The target is a type II toxin-antitoxin system VapC family toxin from Luteolibacter sp.

Target sequence: MKYALDTSVVIRLLVGDPLDLAEIALEKIRILNESGCYLWVSDLVVSEAYFALQHHYKISKLEALKALRVFLEAGTILSSGHAAVVLAKGNLASSKPGFVDLLIHSAAIEAQSQLLTCEKSAGKLADVVVLSVK

Starting antibody Fv, numbered sequentially along each chain: VH: EVQLQQSGPELVKPGASVKISCKASGYTLNSGPMNWVKQSHGKSLEWIGNISPADGDTSYNQKFKGKATLTVDKSSTTAYMELRSLTSEDSAVYYCTRPIGLSKYFPYWGQGTTLTVSS VL: DIVMTQSHKFMSTSVGDRVSITCKASQDVYNSLAWYQQKPGQSPKLLIYSASSRLTGVPDRFTGSGSGTDFTFTISSVQAEDLAVYYCQQAYSETRTFGGGTKLEIK

Computed backbone of the complex, before any changes:
């Protein structure tokens, strides 16, 4: 059986708040994993969690990226997209372009496409066309 | 069930070092750091620090810097705490404890490891 | 560090009585406060988190209240198995700190 996690479940597991709902989520994931179920998250969910950790829970960018990387590296919840690969890169908290821009770029590359962007820093990536005023 | 199993009691001489282990089981998603707590006889609980099981990143209570060193086995669910230059003041029960995720509440506790430092 | 103070080290009570244990933080911890029960020879057990939220499986007789710096843990009708030391813990700062504990003795 395959299960996708939404952002509300991912946040409970990452933050532990409220604690009783987080315990319920953790127990369910344990049972499903031991039953051999395929558990996954999309890049959309990882991106939403990334911003929620920073803006709702006031966690620094560095710590939010670390929490998401650790979450996916545990191997219980698999990334269906590019999040796990992008999060494995070093210095992501200080990088330009940032995490979500790198996910967008990875999706364009997977789709065998050029990325059109207004982000000047993305110009150093492969297959990018930066739109700018002179 | 989430369970934390600690290594057994230790009787050691002053000046020695000891390494206490804590193995997690029944916890298939491991985003919360392993925390360590000291309970001296007749005294309260003191947070020592924590360690991320994924990358070994540590945070210490300033009081325990230089006394405690936290490590993890890269391949495992096992965390370790080493206490160095032992004195009678290090005699205590030591617990590992674990939150869910980034929470600072502790729903999961090991059974405790009694350390006795005696000449 | 945030100092957590439990003003009573010992309290003696009888089965059926209502008992309240207090905890004071040296600075505002908002609602980031937990209560633990430690029975003789056992590890601490989390009962209350976020000042007033009971963990699943904790009996209704255990309640927590307060916010900011002043917190209260109440057992509405004490039972014999409630013999334990009760600790508060602030969960606001990176360095977690605990109160000194209040030992509840049942007569």
């Amino acid at each position: 059986m395959k299960y996708a996690l939404d952002t509300s479940v991912v946040i409970r597991l990452l933050v532990g708040d409220p604690l009783d709902l987080a315990e319920i989520a953790l127990e369910k994931i344990r049972i499903l994993n031991e039953s051999g179920c395929y558990l996954w998250v999309s890049d959309l969910v990882v991106s939403e969690a990334y911003f929620a950790l920073q803006h709702h829970y006031k966690i620094s960018k560095l710590e939010a990226l670390k929490a998401l990387r650790v979450f996916l590296e545990a191997g219980t919840i698999l990334s269906s997209g590019h999040a796990a690969v992008v999060l494995a890169k070093g210095n992501l908290a200080s990088s330009k372009p940032g995490f979500v821009d790198l996910l967008i770029h990875s999706a364009a590359i997977e789709a065998q496409s050029q990325l059109l962007t207004c982000e000047k820093s993305a110009g150093k990536l492969a297959d990018v066309v930066v739109l700018s005023v002179k | 069930e989430v369970q934390l199993q600690q290594s057994g009691p230790e009787l050691v001489k002053p000046g020695a070092s000891v390494k206490i282990s804590c193995k997690a089981s029944g916890y298939t998603l491991n985003s919360g750091p392993m925390n360590w707590v000291k309970q001296s006889h007749g005294k309260s609980l003191e947070w020592i620090g924590n360690i991320s099981p994924a990358d070994g990143d540590t945070s210490y209570n300033q009081k325990f810097k230089g006394k405690a060193t936290l490590t993890v086995d890269k391949s495992s669910t096992t965390a370790y705490m080493e206490l160095r230059s032992l004195t009678s003041e290090d005699s205590a029960v030591y617990y590992c404890t674990r939150p869910i995720g980034l929470s600072k509440y502790f729903p999961y506790w090991g059974q405790g490891t009694t350390l006795t430092v005696s000449s | 560090d945030i100092v957590m103070t439990q003003s009573h080290k010992f309290m003696s009570t009888s089965v059926g009585d209502r008992v309240s244990i207090t905890c004071k933080a040296s600075q505002d911890v908002y609602n980031s406060l937990a209560w633990y029960q430690q029975k003789p020879g056992q590890s601490p057990k989390l009962l209350i988190y976020s000042a007033s939220s009971r963990l699943t499986g904790v009996p209704d007789r255990f309640t927590g209240s307060g916010s900011g710096t002043d917190f209260t843990f109440t057992i509405s009708s004490v039972q014999a198995e409630d013999l334990a030391v009760y600790y508060c813990q602030q969960a606001y700062s990176e360095t977690r700190t605990f109160g000194g504990g209040t030992k509840l003795e049942i007569k």

All structures and outcomes here are computer predictions, not laboratory measurements.

## Mutant 1

Problem: Is heavy-chain T28F, A54G and G101R with light-chain L55I predicted to improve on the starting sequence?

Solution: No, it is a large step backward. In the parent sequence, heavy-chain T28 makes a backbone hydrogen bond to target T76, A54 rests on target V70, and G101 skirts target L13, L14 and V15. Light-chain L55 meets target L19 and E23. The mutant cannot be docked reliably, leaving the cause open.

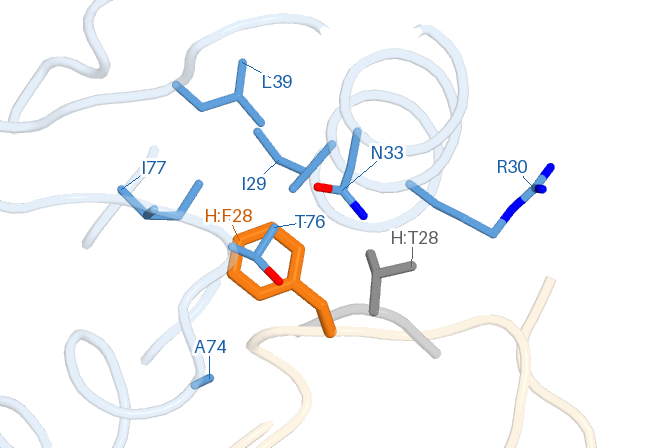
Heavy-chain T28F, overlaid on the parent pose near target I29, R30 and T76, with the old side chain gray, the new orange and target residues blue. Only one of the repeated predictions is pictured each time, with dashes for its possible hydrogen bonds; the text goes by what most predictions agree on, which may be fewer bonds.

## Mutant 2

Problem: What happens to predicted binding with heavy-chain S31V?

Solution: It likely stays put. Serine in CDR-H1 only grazes the target, whereas valine packs against hydrophobic target L14, V70 and F71. Losses elsewhere may offset this: heavy-chain I100 leaves target L13, and Y108 trades packing on target L26 for a hydrogen bond to target E23.

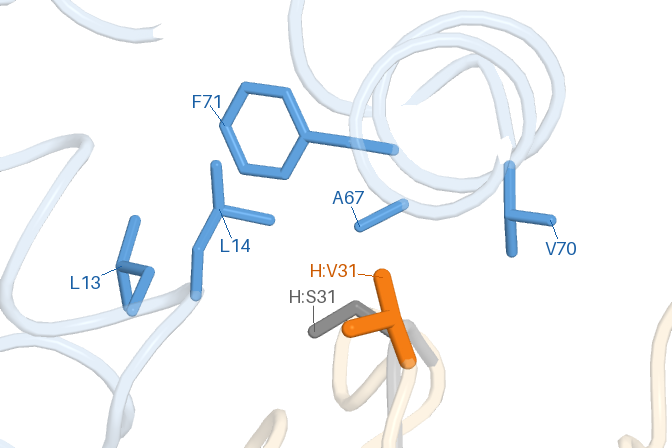
Heavy-chain S31V with target L14, V70 and F71.

## Mutant 3

Problem: Is heavy-chain G26K a favourable change for predicted binding?

Solution: It is neutral. Glycine brushes target R30 and lysine makes no lasting contact, suggesting a peripheral position. The shifts at heavy-chain I100 and Y108 recur, so they are not specific to S31V.

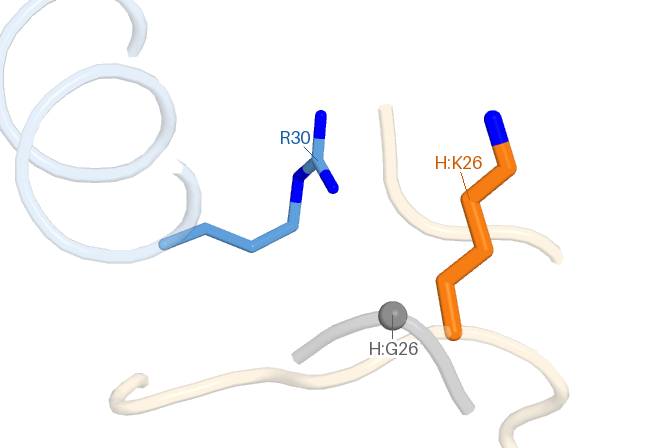
Heavy-chain G26K with target R30.

## Mutant 4

Problem: Do heavy-chain G26D, Y27P, N30S and S103D compromise predicted binding?

Solution: Yes, it is compromised. Heavy-chain positions 26 and 30 remain marginal, and D103 keeps serine's backbone hydrogen bond to target V15. P27 loses tyrosine's packing on target L26, a plausible but unisolated cause.

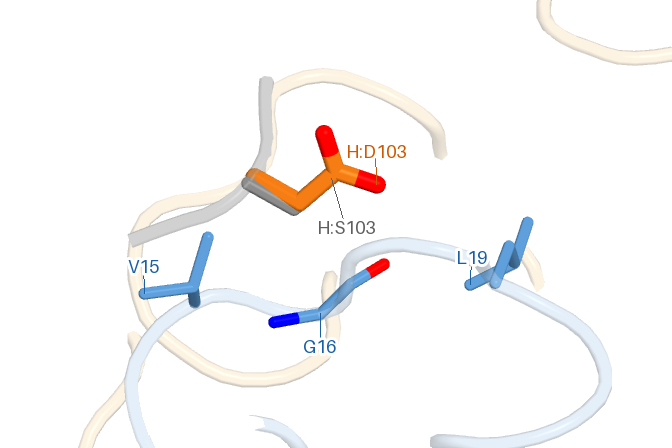
Heavy-chain S103D with target V15, G16 and L19.

## Mutant 5

Problem: Are heavy-chain T28P and S52D with light-chain V29I expected to engage the target more strongly?

Solution: Yes, more strongly. Heavy-chain P28 keeps the backbone bond to target T76 and adds ring packing against target L26, I29 and R30. In CDR-H2, D52 turns a marginal position into a salt bridge with target K66, although D55 loses its bridge to target R69. Light-chain position 29 stays off the interface. The credit cannot be divided, and all three mutations enter the parent sequence.

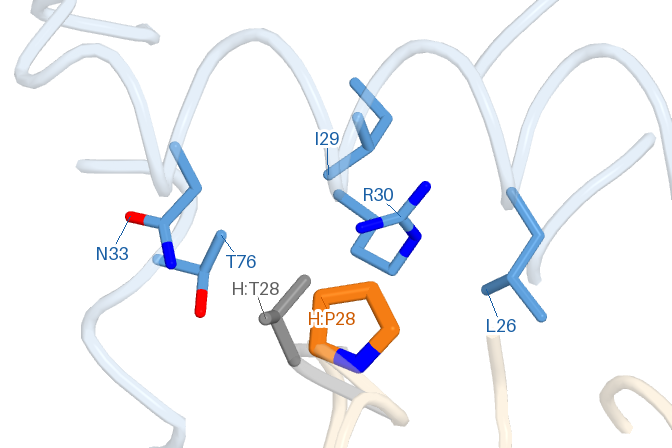
Heavy-chain T28P with target L26, I29, R30 and T76.

## Mutant 6

Problem: Is heavy-chain Y27R predicted to improve on the parent sequence?

Solution: No, it is a large step backward. Tyrosine covers target L26, whereas arginine brings positive charge close to target R30. Neighbouring heavy-chain P28 also loses its packing, suggesting that repulsion and the missing ring unsettle CDR-H1.

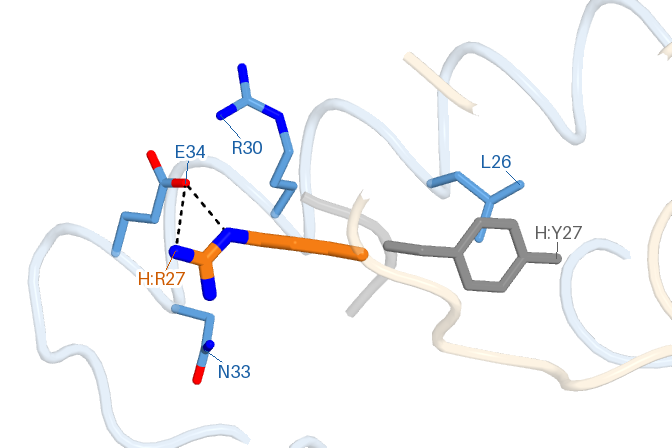
Heavy-chain Y27R with target L26 and R30.

## Mutant 7

Problem: What happens to predicted binding with heavy-chain Y27F, S31E and Y105E plus light-chain Y49P?

Solution: It likely goes down. Heavy-chain F27 and E105 lose the tyrosines' contacts with target L26 and L19 respectively, although E31 reaches target L26. Light-chain P49, in the framework, still touches target L19 but cannot supply tyrosine's hydrogen bonds to target D20. Any of these losses could contribute.

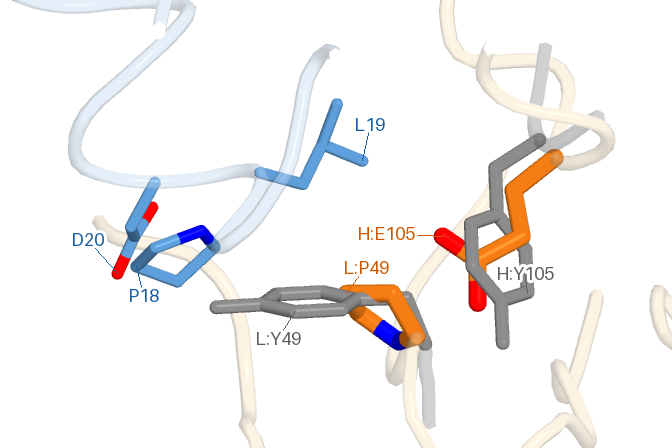
Light-chain Y49P and heavy-chain Y105E with target P18, L19 and D20.

## Mutant 8

Problem: Is heavy-chain I100N a favourable change for predicted binding?

Solution: No, it is very unfavourable. This CDR-H3 isoleucine nestles among target L13, G16, A22, E23 and L26. Asparagine alone leaves no reliable pose, probably because a polar amide is a poor substitute on this largely nonpolar surface.

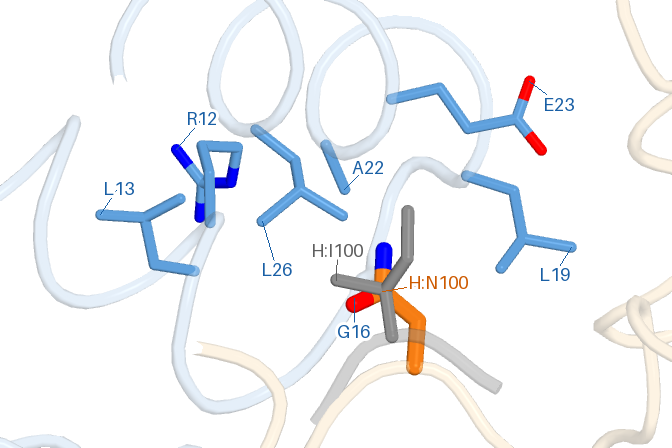
Heavy-chain I100N with target L13, G16, A22, E23 and L26.

## Mutant 9

Problem: Do heavy-chain P28S, S31L and S103I with light-chain Y49M compromise predicted binding?

Solution: Yes, severely. Heavy-chain S28 gives up proline's packing and its bond to target T76, L31 finds no stable contact, and I103 keeps the backbone bond to target V15. Light-chain M49 leaves target L19 and D20 for D17. Weakening two separate patches may explain the drop.

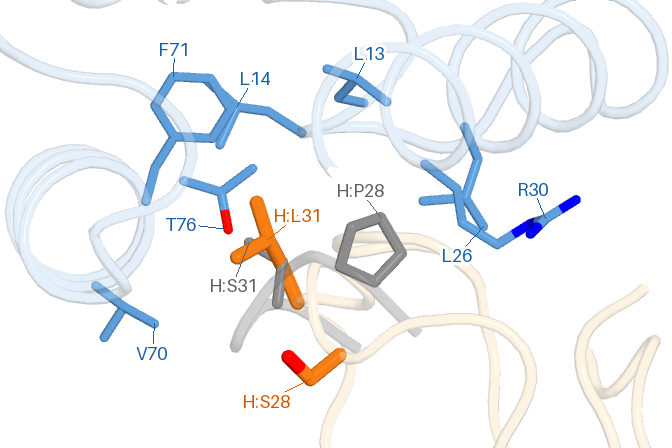
Heavy-chain P28S and S31L with target L26, R30, F71 and T76.

## Mutant 10

Problem: Are heavy-chain P28I, L29F, I100N and Y108R expected to engage the target more strongly?

Solution: No, far less strongly. All four original residues pack against target L26, and heavy-chain L29 also reaches target L13 and F71. No dependable pose emerges, but I100N does that by itself, so the other mutations cannot be judged.

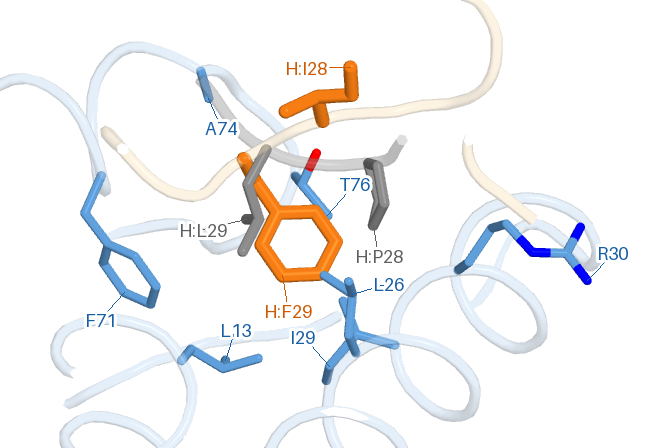
Heavy-chain L29F and P28I with target L13, L26, I29 and F71.

## Mutant 11

Problem: Is heavy-chain I100E and Y108H with light-chain L55Y predicted to improve on the parent sequence?

Solution: No, it is a large step backward. The model cannot place this mutant with confidence. Glutamate at heavy-chain 100 would put charge on a hydrophobic patch beside acidic target E23. That is a plausible cause, though the other mutations also alter residues touching target L26 and L19.

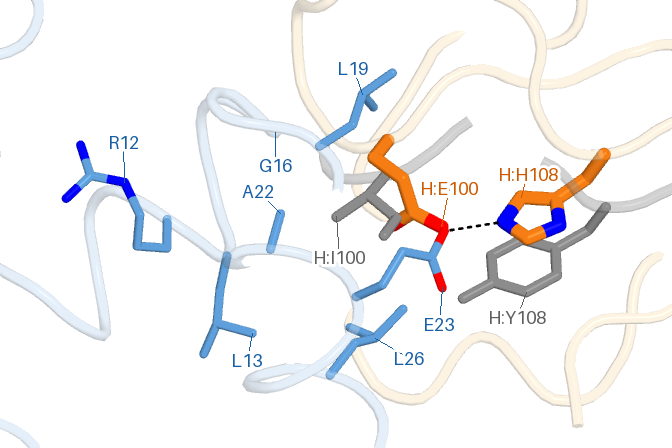
Heavy-chain I100E and Y108H with target L13, E23 and L26.

## Mutant 12

Problem: What happens to predicted binding with light-chain L55H?

Solution: It likely stays put. Leucine in CDR-L2 packs against target L19 and E23. Histidine gives up the first but hydrogen-bonds to the second, apparently an even trade.

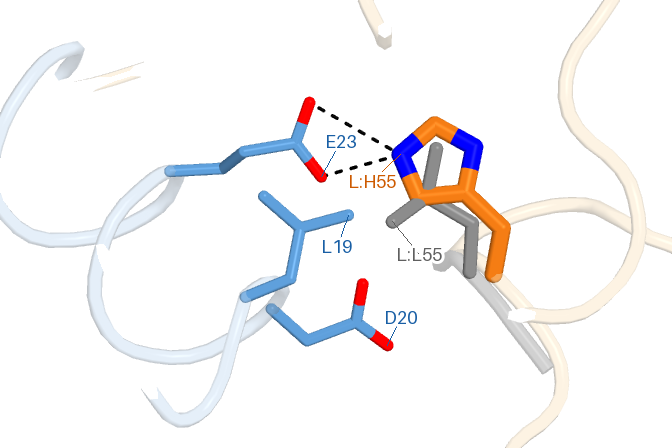
Light-chain L55H with target L19, D20 and E23.

## Mutant 13

Problem: Are heavy-chain Y27F and I100V with light-chain L55F favourable for predicted binding?

Solution: No, they are very unfavourable. Heavy-chain F27 again loses target L26. The shorter V100 touches target G16, L19 and A22 but no longer L13, E23 or L26. Light-chain F55 keeps leucine's contacts, so suspicion falls on the heavy-chain pair.

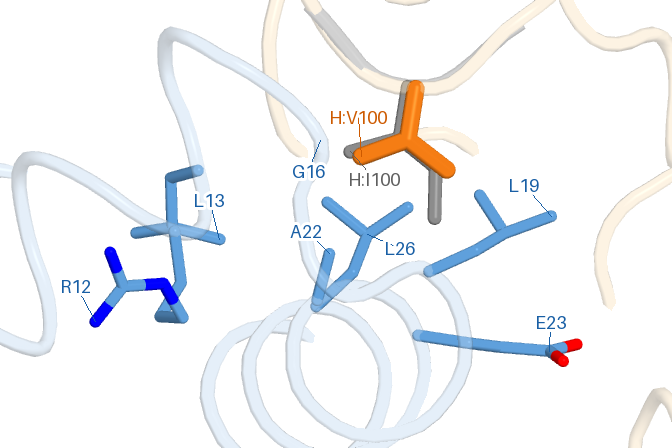
Heavy-chain I100V with target L13, G16, L19, A22 and L26.

## Mutant 14

Problem: Do heavy-chain L29Y, N30R, A54E and G101L compromise predicted binding?

Solution: Yes, severely. The original residues lie against or near target L13, V70, F71 and A74. Every replacement is larger and two are charged, so crowding this nonpolar face is plausible. Without a trustworthy pose, none can be singled out.

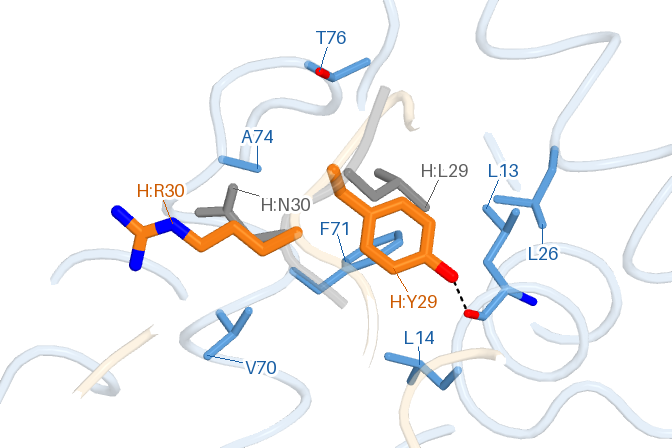
Heavy-chain L29Y and N30R with target L13, V70, F71 and A74.

## Mutant 15

Problem: Is heavy-chain P99G expected to engage the target more strongly?

Solution: Yes, more strongly. Neither residue makes steady target contact. Heavy-chain Y108 gains a hydrogen bond to target E23 while L29 loses target L26, which hardly explains the gain. Glycine's flexibility may help CDR-H3 settle. P99G joins the parent sequence.

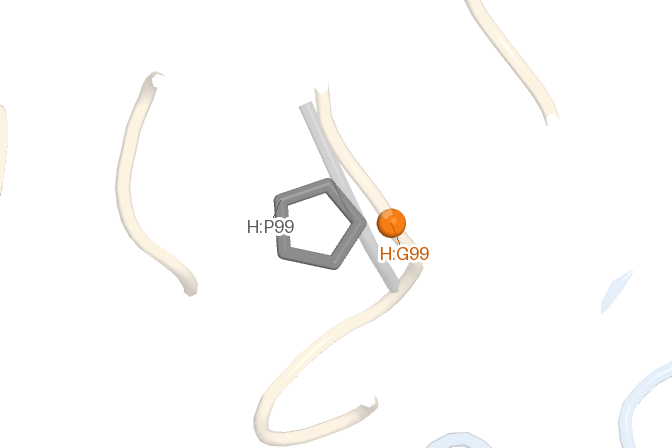
Heavy-chain P99G, with no target residue near enough to draw.

## Mutant 16

Problem: Is heavy-chain Y27N, G101R and L102N with light-chain L55A predicted to improve on the parent sequence?

Solution: No, it is a large step backward. Heavy-chain N27 still touches target L26, and N102 keeps leucine's backbone bond to target L14. However, R101 places positive charge near target K66, heavy-chain P28 loses its packing, and light-chain A55 only grazes target L19. Repulsion and lost packing may both contribute.

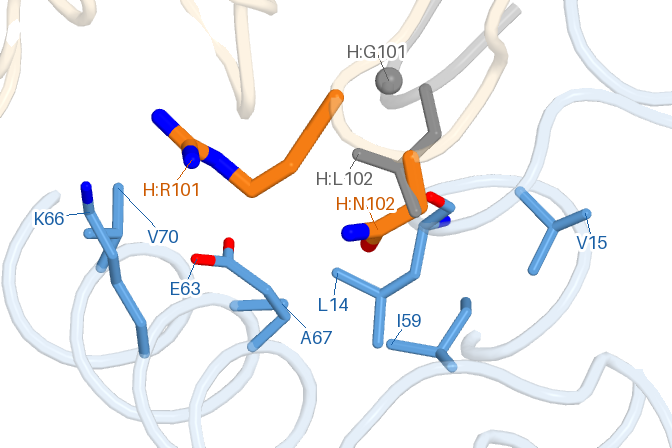
Heavy-chain L102N and G101R with target L14, I59, K66 and A67.

## Mutant 17

Problem: What happens to predicted binding with heavy-chain S31V, D57E and P107V plus light-chain L55F?

Solution: It likely goes up. Heavy-chain V31 packs against target L14, V70 and F71, and V107 keeps proline's contact with target L19. The longer E57 forms a salt bridge with target K66, which aspartate only brushes in the parent sequence, despite nearing acidic target E63. Light-chain F55 extends its packing to target D20. These gains apparently outweigh heavy-chain I100 losing target L13 and L26, and L102 losing target I59. S31V alone is neutral in mutant 2, and no mutation here can claim the credit. All four are kept.

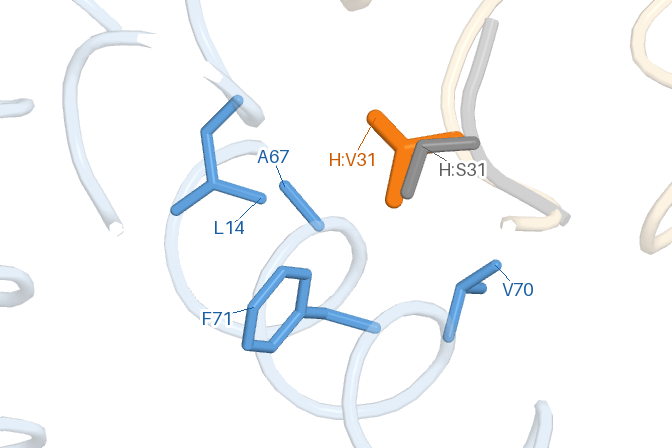
Heavy-chain S31V with target L14, A67, V70 and F71.

## What the target wants

Mutant 17 is the best design overall, predicted to bind far better than the start. It carries heavy-chain T28P, S31V, S52D, D57E, P99G and P107V, and light-chain V29I and L55F.

Final sequence: VH: EVQLQQSGPELVKPGASVKISCKASGYPLNVGPMNWVKQSHGKSLEWIGNIDPADGETSYNQKFKGKATLTVDKSSTTAYMELRSLTSEDSAVYYCTRGIGLSKYFVYWGQGTTLTVSS VL: DIVMTQSHKFMSTSVGDRVSITCKASQDIYNSLAWYQQKPGQSPKLLIYSASSRFTGVPDRFTGSGSGTDFTFTISSVQAEDLAVYYCQQAYSETRTFGGGTKLEIK

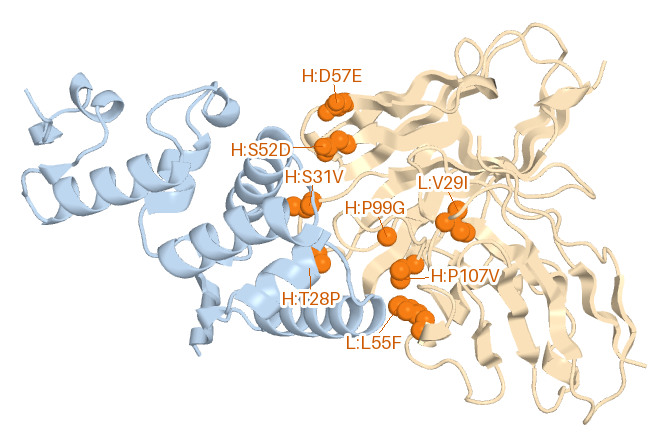
The final complex, with the target pale blue, the binder pale orange and mutated side chains as orange spheres.

The predictions favour hydrophobic packing along the target's helices. In the heavy chain, that means Y27, P28 and Y108 around target L26, and L29 and V31 against target F71. CDR-H3 does best with isoleucine at 100 and flexible glycine at 99, while positions 102 and 103 hydrogen-bond through their backbones to target L14 and V15.

Acidic side chains at heavy-chain 52, 55 and 57 complement target K66. Light-chain Y49 supplies hydrogen bonds to target D20, while light-chain 55 accepts leucine, histidine or phenylalanine beside target E23.

The clearest things to avoid are asparagine at heavy-chain 100 and arginine at heavy-chain 27, each very costly alone. Evidence from combined mutations also argues against other replacements at those positions, enlarging heavy-chain G101 and removing light-chain Y49.